Researcher: The target is a YbgA family protein from Gracilibacillus oryzae, possibly a single domain of it.

Target sequence: MMAQKRGRNAMEDHAFLFYKKWIEKDYENLKETPSAANLVQFQTRHKYLFMALQPAIQKQIGRMIAGWNSDSLNQMDERITNMLAEKPSRGSVANSLMHMFGYFRNELAERQKREFLDSVEKYRSGLLEIELILKQLKEWAESYDEDYLNRQSIFSILDT

Starting minibinder: QTPEEEQQELLEEILELYRELDEAEEEEEEDEDEYDEEADDEEEELQMRLEKKIEEFLRAISR

Folding the sequences together gives this model.
């Protein structure tokens, strides 16, 4: 029996399983009532989670919104299947965390920025769980009224 | 203007911004052997406009 790769370099198992279940459920809802408006809402809820899981696929979904047509659900099935086929690297997750951090560039003191960057590097190294960093980002999103971030499903793991 | 008309206008603007963003990303891929700072700035501005318009849309449909 081959040992499975032990992912200090990958997203934590518990986080990936939680997000996979969440996306699968939400995608089933989208398929029941497909429309450009519902696809935009679906993409919006998951923007930073998709960027964490598979940034190339996140971009592909954006292109599908731009060219929505009668074949789009078949293409979306493939994109979602590939999105959830394997755990992302911690590097990919960290990239998404850094994009969210960018919303606060003009609000944070230099010490706060440095401490956050140190936390992301510890995450890349397997020394922190994603929830610690997400808690900080969520507190900032609430404090600075960043509605776009407050809607993000990547934060949903904090409600467990 | 009715709420439904407002929602439709916002959605159309969002779809157009997605098309513009897709075009900006294609140009970036063609020039990948050298960093194009102007193309990155255009994509970033379009992304910010898209997010702002999406928030307007979400607020409109939640009323």
């Amino acid at each position: 029996m081959m040992a499975q790769k032990r992912g200090r370099n990958a997203m934590e198992d518990h986080a990936f399983l939680f997000y996979k279940k969440w996306i699968e459920k939400d995608y089933e809802n989208l398929k029941e009532t497909p429309s450009a408006a519902n696809l935009v809402q679906f993409q919006t809820r998951h923007k930073y989670l998709f960027m964490a899981l598979q940034p190339a696929i996140q971009k592909q979904i954006g292109r599908m919104i731009a060219g929505w047509n009668s074949d789009s659900l078949n293409q979306m099935d493939e994109r979602i299947t590939n999105m959830l086929a394997e755990k992302p690297s911690r590097g990919s997750v960290a990239n998404s965390l850094m994009h969210m951090f960018g919303y606060f560039r003009n609000e944070l003191a230099e010490r706060q920025k440095r401490e956050f960057l140190d936390s992301v590097e510890k995450y890349r190294s397997g020394l922190l769980e994603i929830e610690l960093i997400l808690k900080q980002l969520k507190e900032w999103a609430e404090s600075y009224d960043e509605d776009y971030l407050n809607r993000q499903s990547i934060f949903s793991i904090l409600d467990t | 203007q009715t709420p439904e008309e407002e929602q439709q206008e916002l959605l159309e603007e969002i779809l157009e911004l997605y098309r513009e963003l897709d075009e900006a990303e294609e140009e970036e891929e063609e020039d990948e052997d050298e960093y194009d700072e102007e193309a990155d700035d255009e994509e970033e501005e379009l992304q910010m406009r898209l997010e702002k318009k999406i928030e307007e849309f979400l607020r409109a449909i939640s009323r």

Modeller: Every structure and outcome here comes from computation, and none reflects a measured affinity.

Researcher: What happens with Phe57→Asn in the binder?

Modeller: Predicted binding is reduced relative to the starting design, which is the current lead. Phe57, on the binder's second helix, lies against the target's Ala37. With asparagine, the prediction no longer settles on a reliable complex. A small polar amide is probably a poor substitute for a ring covering a nonpolar spot.

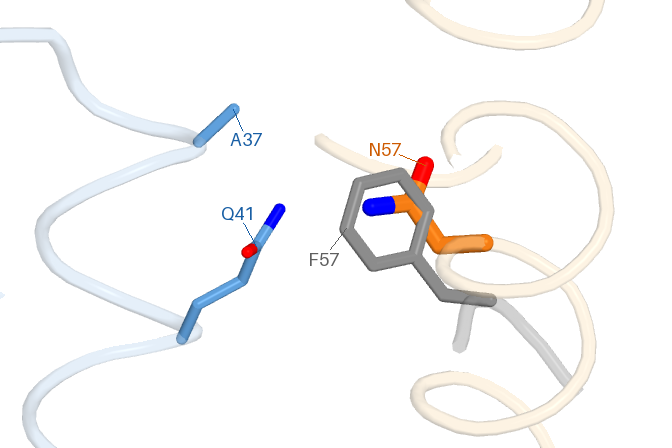
Phe57→Asn beside target Ala37 and Gln41, with the old side chain in gray, the new one in orange and target residues in blue. Dashes in these pictures mark polar contacts in a single prediction; a bond that most other predictions lack is treated as absent in the text.

Researcher: And Glu51→Val, on the same helix?

Modeller: Predicted binding is essentially unchanged, so the lead stays. Glu51 hydrogen-bonds to target Tyr103 and rests against both Tyr103 and Tyr148. Valine keeps only the Tyr148 contact, and the binder's Glu55 also loses its contact with target Asp147 and its salt bridge to Arg151. Those interactions appear dispensable, at least with valine here.

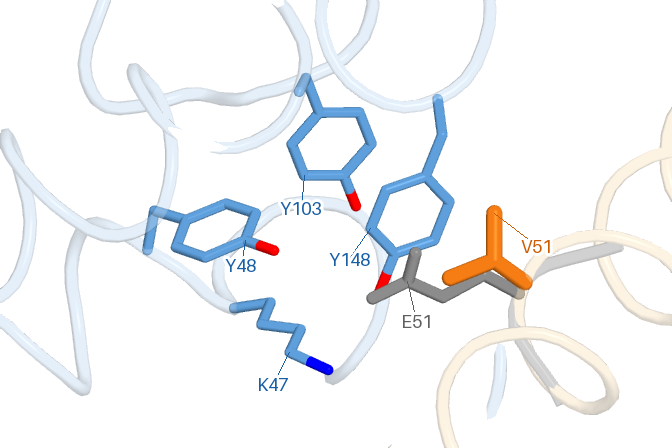
Glu51→Val with target Lys47, Tyr48, Tyr103 and Tyr148.

Researcher: What about Glu51→Phe?

Modeller: That variant scores below the current lead. Its placement on the target is uncertain, so I can't assign the ring any contacts. Since valine is tolerated, losing the charge is unlikely to be the whole explanation. Phenylalanine may be too bulky beside the target's tyrosines.

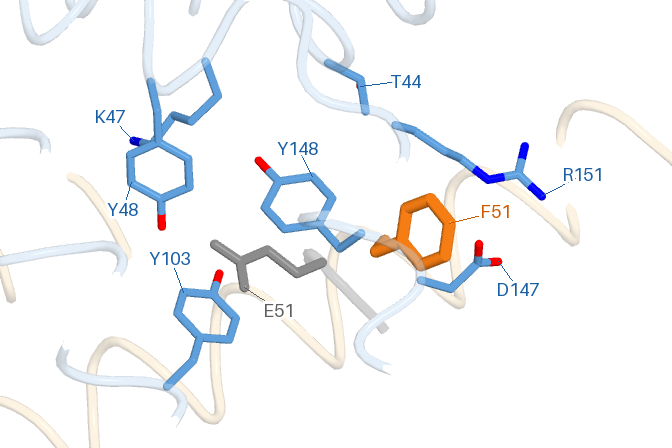
Glu51→Phe among target residues including Lys47, Tyr103 and Tyr148.

Researcher: How does Tyr18→Glu fare, on the first helix?

Modeller: It comes out about level in the prediction and isn't kept. Tyr18 covers target Gly62, Ile65 and Ala66, whereas glutamate reaches only Gly62. The binder shifts, and its Ile14 leaves target Val40, among other losses. Meanwhile, binder Leu15 meets target Arg63, Asp22 meets Lys59, and Asp41 forms a salt bridge with Arg105. These gains may offset the lost packing.

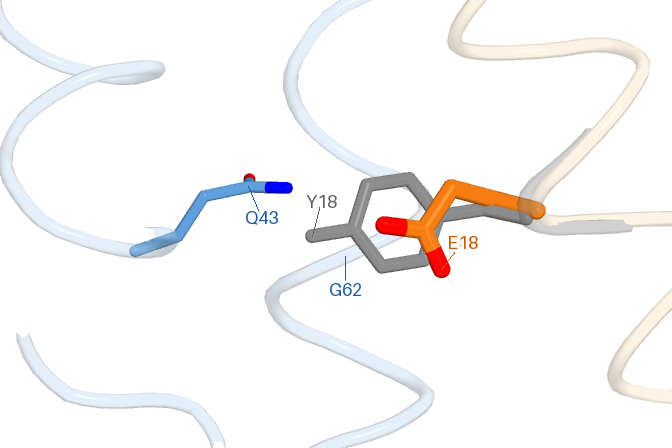
Tyr18→Glu near target Gln43 and Gly62, with the old binder laid onto the new pose.

Researcher: What does Ile14→Asn do?

Modeller: It makes a poorer predicted binder, with no dependable docking arrangement. Ile14, on the first helix, sits against target Val40. Two branched hydrocarbon side chains can shield each other from water, while an amide there would likely lack hydrogen-bond partners.

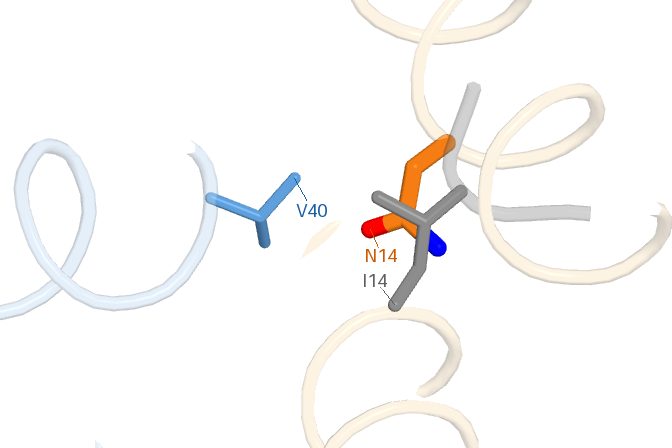
Ile14→Asn next to target Val40.

Researcher: And Leu58→Pro?

Modeller: It comes out behind in the prediction. Leu58, on the second helix, nestles against target Gln41 and Arg151, and with proline the complex is poorly defined. Proline offers less reach and lacks the backbone hydrogen that a helix needs, so it may disturb both the contact and the helix carrying it.

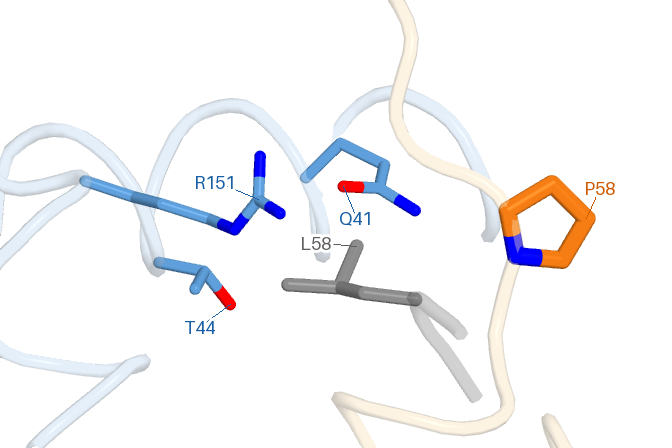
Leu58→Pro with target Gln41, Thr44 and Arg151.

Researcher: How about Glu51→Tyr?

Modeller: This mutation is predicted to diminish binding. Glutamate's contacts with target Tyr103 and Tyr148 give way to an arrangement too uncertain to interpret. Tyrosine can hydrogen-bond, yet it shares phenylalanine's outcome, which again suggests that a rigid ring fits badly here.

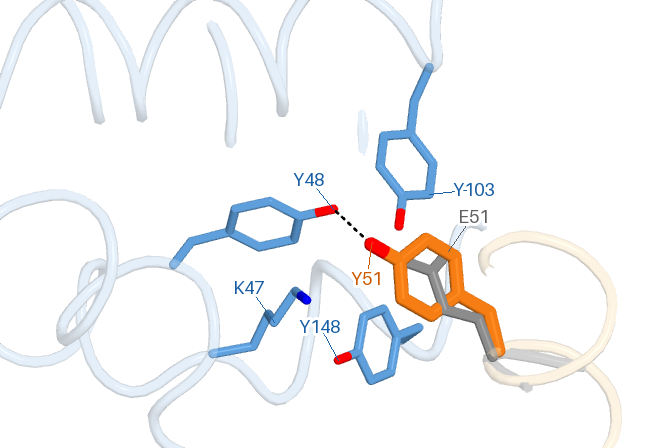
Glu51→Tyr with target Lys47, Tyr48, Tyr103 and Tyr148.

Researcher: And Glu51→Ser?

Modeller: It scores below the current lead, again without a trustworthy complex. Bulk can't be the cause this time. Serine may offer too little surface to target Tyr148, which both glutamate and valine touch. Together, the variants suggest that this position suits a medium-sized side chain.

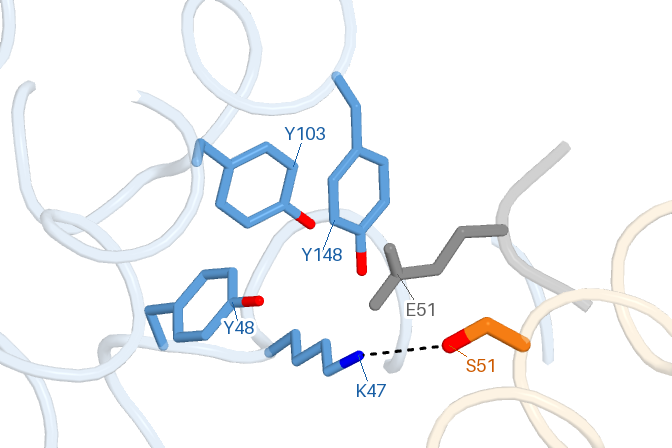
Glu51→Ser with target Lys47, Tyr48, Tyr103 and Tyr148.

Researcher: What comes of Glu55→His?

Modeller: Predicted binding is reduced. Glu55, on the second helix, has mixed surroundings. It forms a salt bridge with target Arg151 and a hydrogen bond to the backbone of Tyr148, but also presses against the similarly charged Asp147. Histidine removes that negative charge, yet the binder finds no convincing placement. Its ring may fit poorly, though there are no reliable contacts to confirm that.

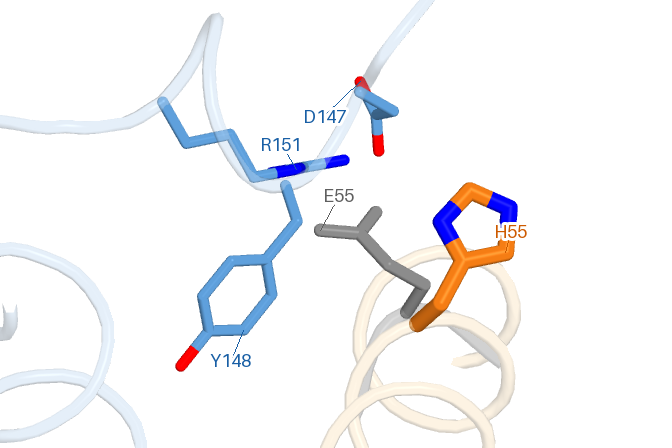
Glu55→His beside target Asp147, Tyr148 and Arg151.

Researcher: What about Leu11→Phe?

Modeller: The variant is a poorer predicted binder. Leu11, early in the first helix, touches target Ala37, and phenylalanine leaves the docking in doubt. Both side chains are hydrophobic, so I would suspect the size and flat shape of the ring.

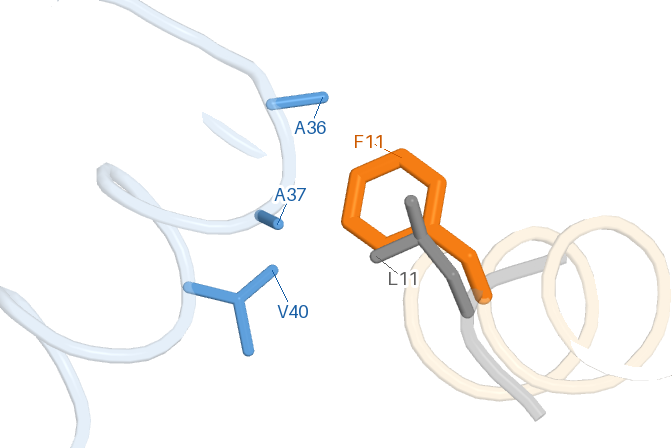
Leu11→Phe near target Ala36, Ala37 and Val40.

Researcher: Does Arg59→Glu change anything?

Modeller: Predicted binding stays about the same, and the lead stands. At this position on the binder's second helix, neither arginine nor glutamate holds a consistent contact with the target. That plausibly explains why reversing the charge matters so little.

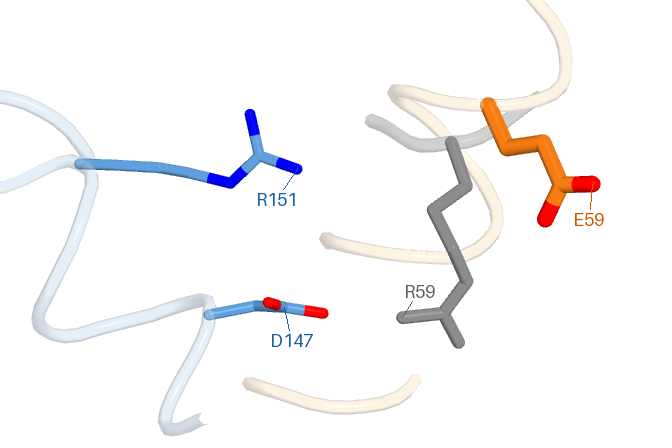
Arg59→Glu with target Asp147 and Arg151.

Researcher: And the opposite reversal, Glu29→Arg?

Modeller: It scores on a par with the current lead and isn't adopted. Glu29, on the first helix, forms a salt bridge with target Arg63, and the mutation puts two positive charges close together instead. The contacts alone don't explain the tolerance. Perhaps water screens the pair, leaving both attraction and repulsion weak.

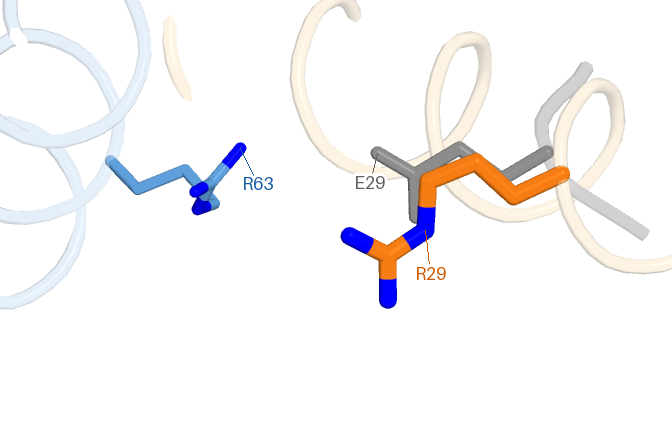
Glu29→Arg beside target Arg63.

Researcher: What happens with Glu25→Trp?

Modeller: Predicted binding is greatly improved, and this variant becomes the current lead. Glu25, on the first helix, only grazes target Lys59 and Arg63. Tryptophan lies against both, and against Gly62 between them. Glycine leaves room for a broad ring, and the long stems of lysine and arginine provide surfaces to rest on, which likely accounts for the gain. The binder's Glu28 also picks up a salt bridge with target Lys59, while its Asp22 stops packing against Arg63.

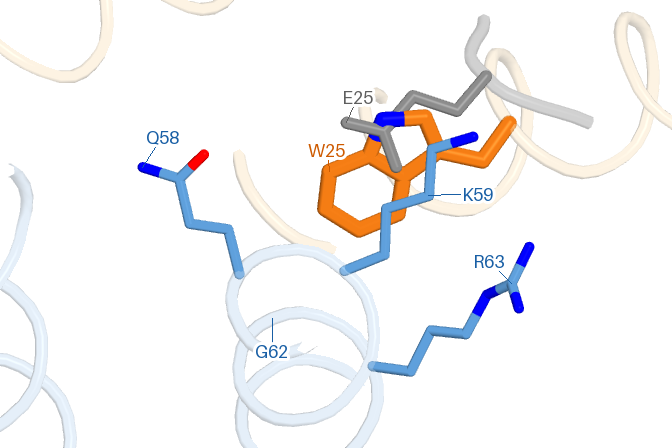
Glu25→Trp with target Gln58, Lys59, Gly62 and Arg63.

Researcher: With Trp25 in place, how does Leu58→Phe do?

Modeller: It falls behind the current lead in the prediction. The ring keeps leucine's contacts with target Gln41 and Arg151 and adds Thr44. Binder Phe57 now leans on Gln41 too, but Ile54 loses its contact with target Val40. The extra bulk may unsettle neighbouring packing, so touching more residues need not mean a better fit.

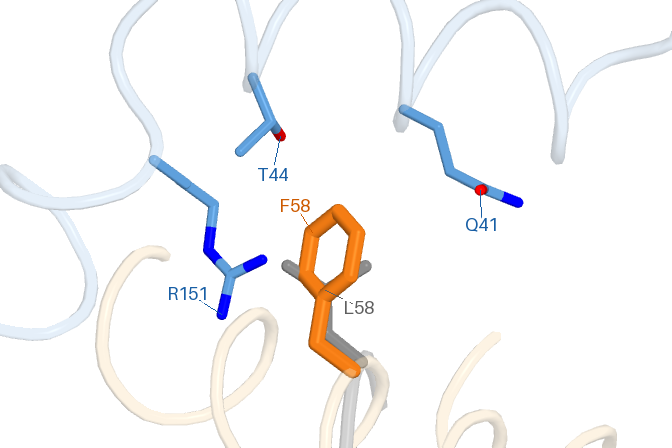
Leu58→Phe with target Gln41, Thr44 and Arg151.

Researcher: And Tyr18→Lys?

Modeller: That is predicted to diminish binding. Lysine keeps contact with target Gly62 and Ile65, loses Ala66, and hydrogen-bonds to Gln43 and the Gly62 backbone. The binder shifts, so its Leu11, Ile14 and Leu15 leave target Ala37, Val40 and Ala36, respectively. Ile14 moves onto Ile65, and Leu15 onto Arg63 and Ile65. Glutamate was tolerated here in the earlier lead, so losing the ring isn't a sufficient explanation. The cost may lie in this particular shift away from the nonpolar patch.

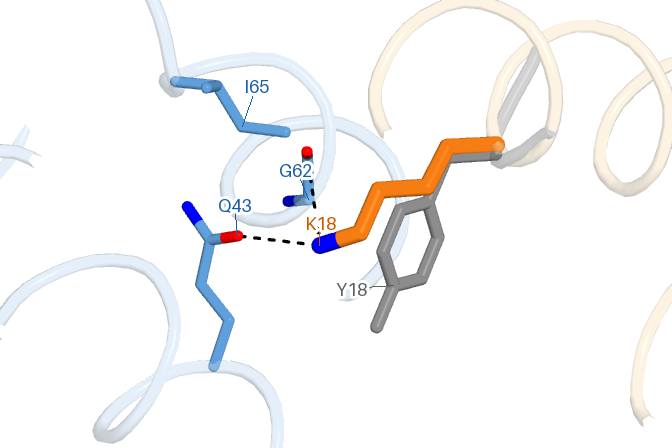
Tyr18→Lys with target Gln43, Gly62 and Ile65, the old binder laid onto the new pose.

Researcher: What about Glu55→Val?

Modeller: It comes out ahead in the prediction and joins Trp25 in the current lead. Valine still sits against target Asp147 and Tyr148, but gives up the backbone hydrogen bond and the salt bridge and packing with Arg151. The repulsion from Asp147 disappears, and binder Asp22 gains a contact with target Ala66. Histidine also removed the negative charge and fared worse, so the benefit probably depends on a compact nonpolar shape as well.

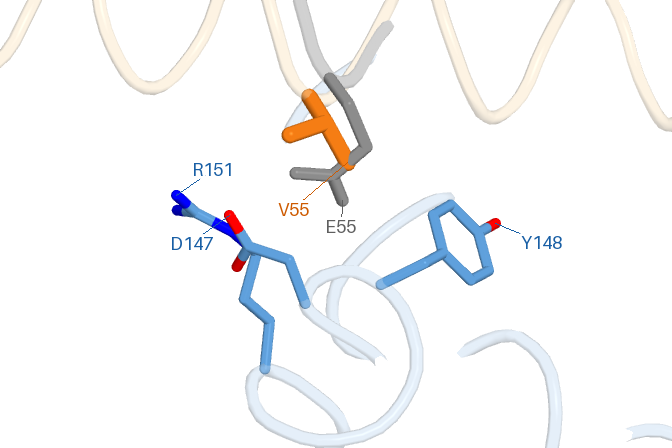
Glu55→Val beside target Asp147, Tyr148 and Arg151.

Researcher: And Phe57→Trp?

Modeller: It scores above the current lead and is carried forward. In that lead, Phe57 only brushes target Ala37 and Gln41, whereas tryptophan settles against both and reaches Val40. Binder Tyr18 also gains Val40, while Leu15 loses Ala36. Taken with the asparagine result, this suggests that the site rewards a broad hydrophobic surface.

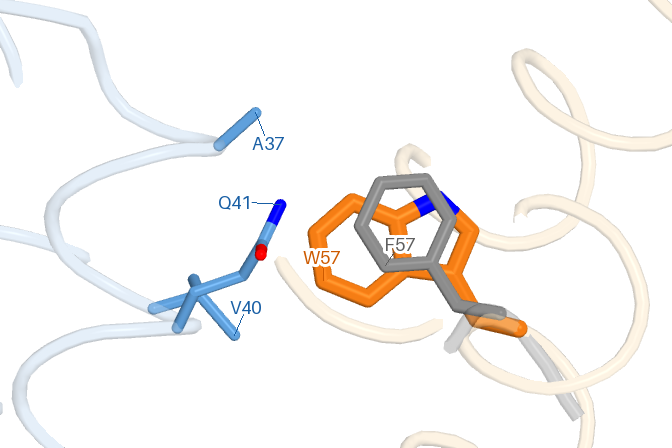
Phe57→Trp with target Ala37, Val40 and Gln41.

Researcher: Which design is best overall?

Modeller: The one carrying Glu25→Trp + Glu55→Val + Phe57→Trp. It is a far better predicted binder than the start, and its interface is modelled with confidence.

Final sequence: QTPEEEQQELLEEILELYRELDEAWEEEEEDEDEYDEEADDEEEELQMRLEKKIVEWLRAISR

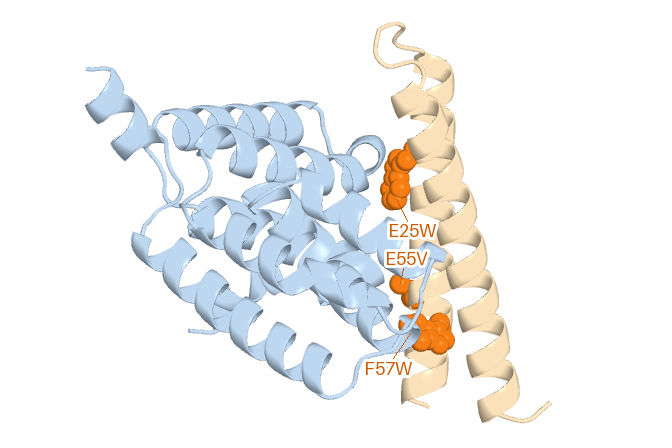
The whole final complex, with the target in pale blue, the binder in pale orange and the side chains that differ from the start as orange spheres.

Researcher: So what does this target want from a binder?

Modeller: The predictions favor hydrophobic coverage from both helices. On the first, tryptophan at 25 brings the largest gain, lying across target Lys59, Gly62 and Arg63. Leu11 and Ile14 supply aliphatic contacts to target Ala37 and Val40, and Tyr18 spans Val40, Gly62, Ile65 and Ala66. On the second, they favor tryptophan at 57 over target Ala37, Val40 and Gln41, leucine at 58, and compact valine at 55 beside Asp147 and Tyr148. Position 51 accepts glutamate or valine. In the final model, its glutamate pairs with target Lys47 and hydrogen-bonds to Tyr103.

Charge at binder positions 29 and 59 matters little in the starting design, although Arg59 does pair with target Asp147 in the final one. The predictions disfavor asparagine at 14 or 57, lysine at 18, serine at 51 and proline at 58. They also disfavor the aromatic rings tried at 11, 51, 55 and 58, so large side chains seem to help only where the target leaves room for them.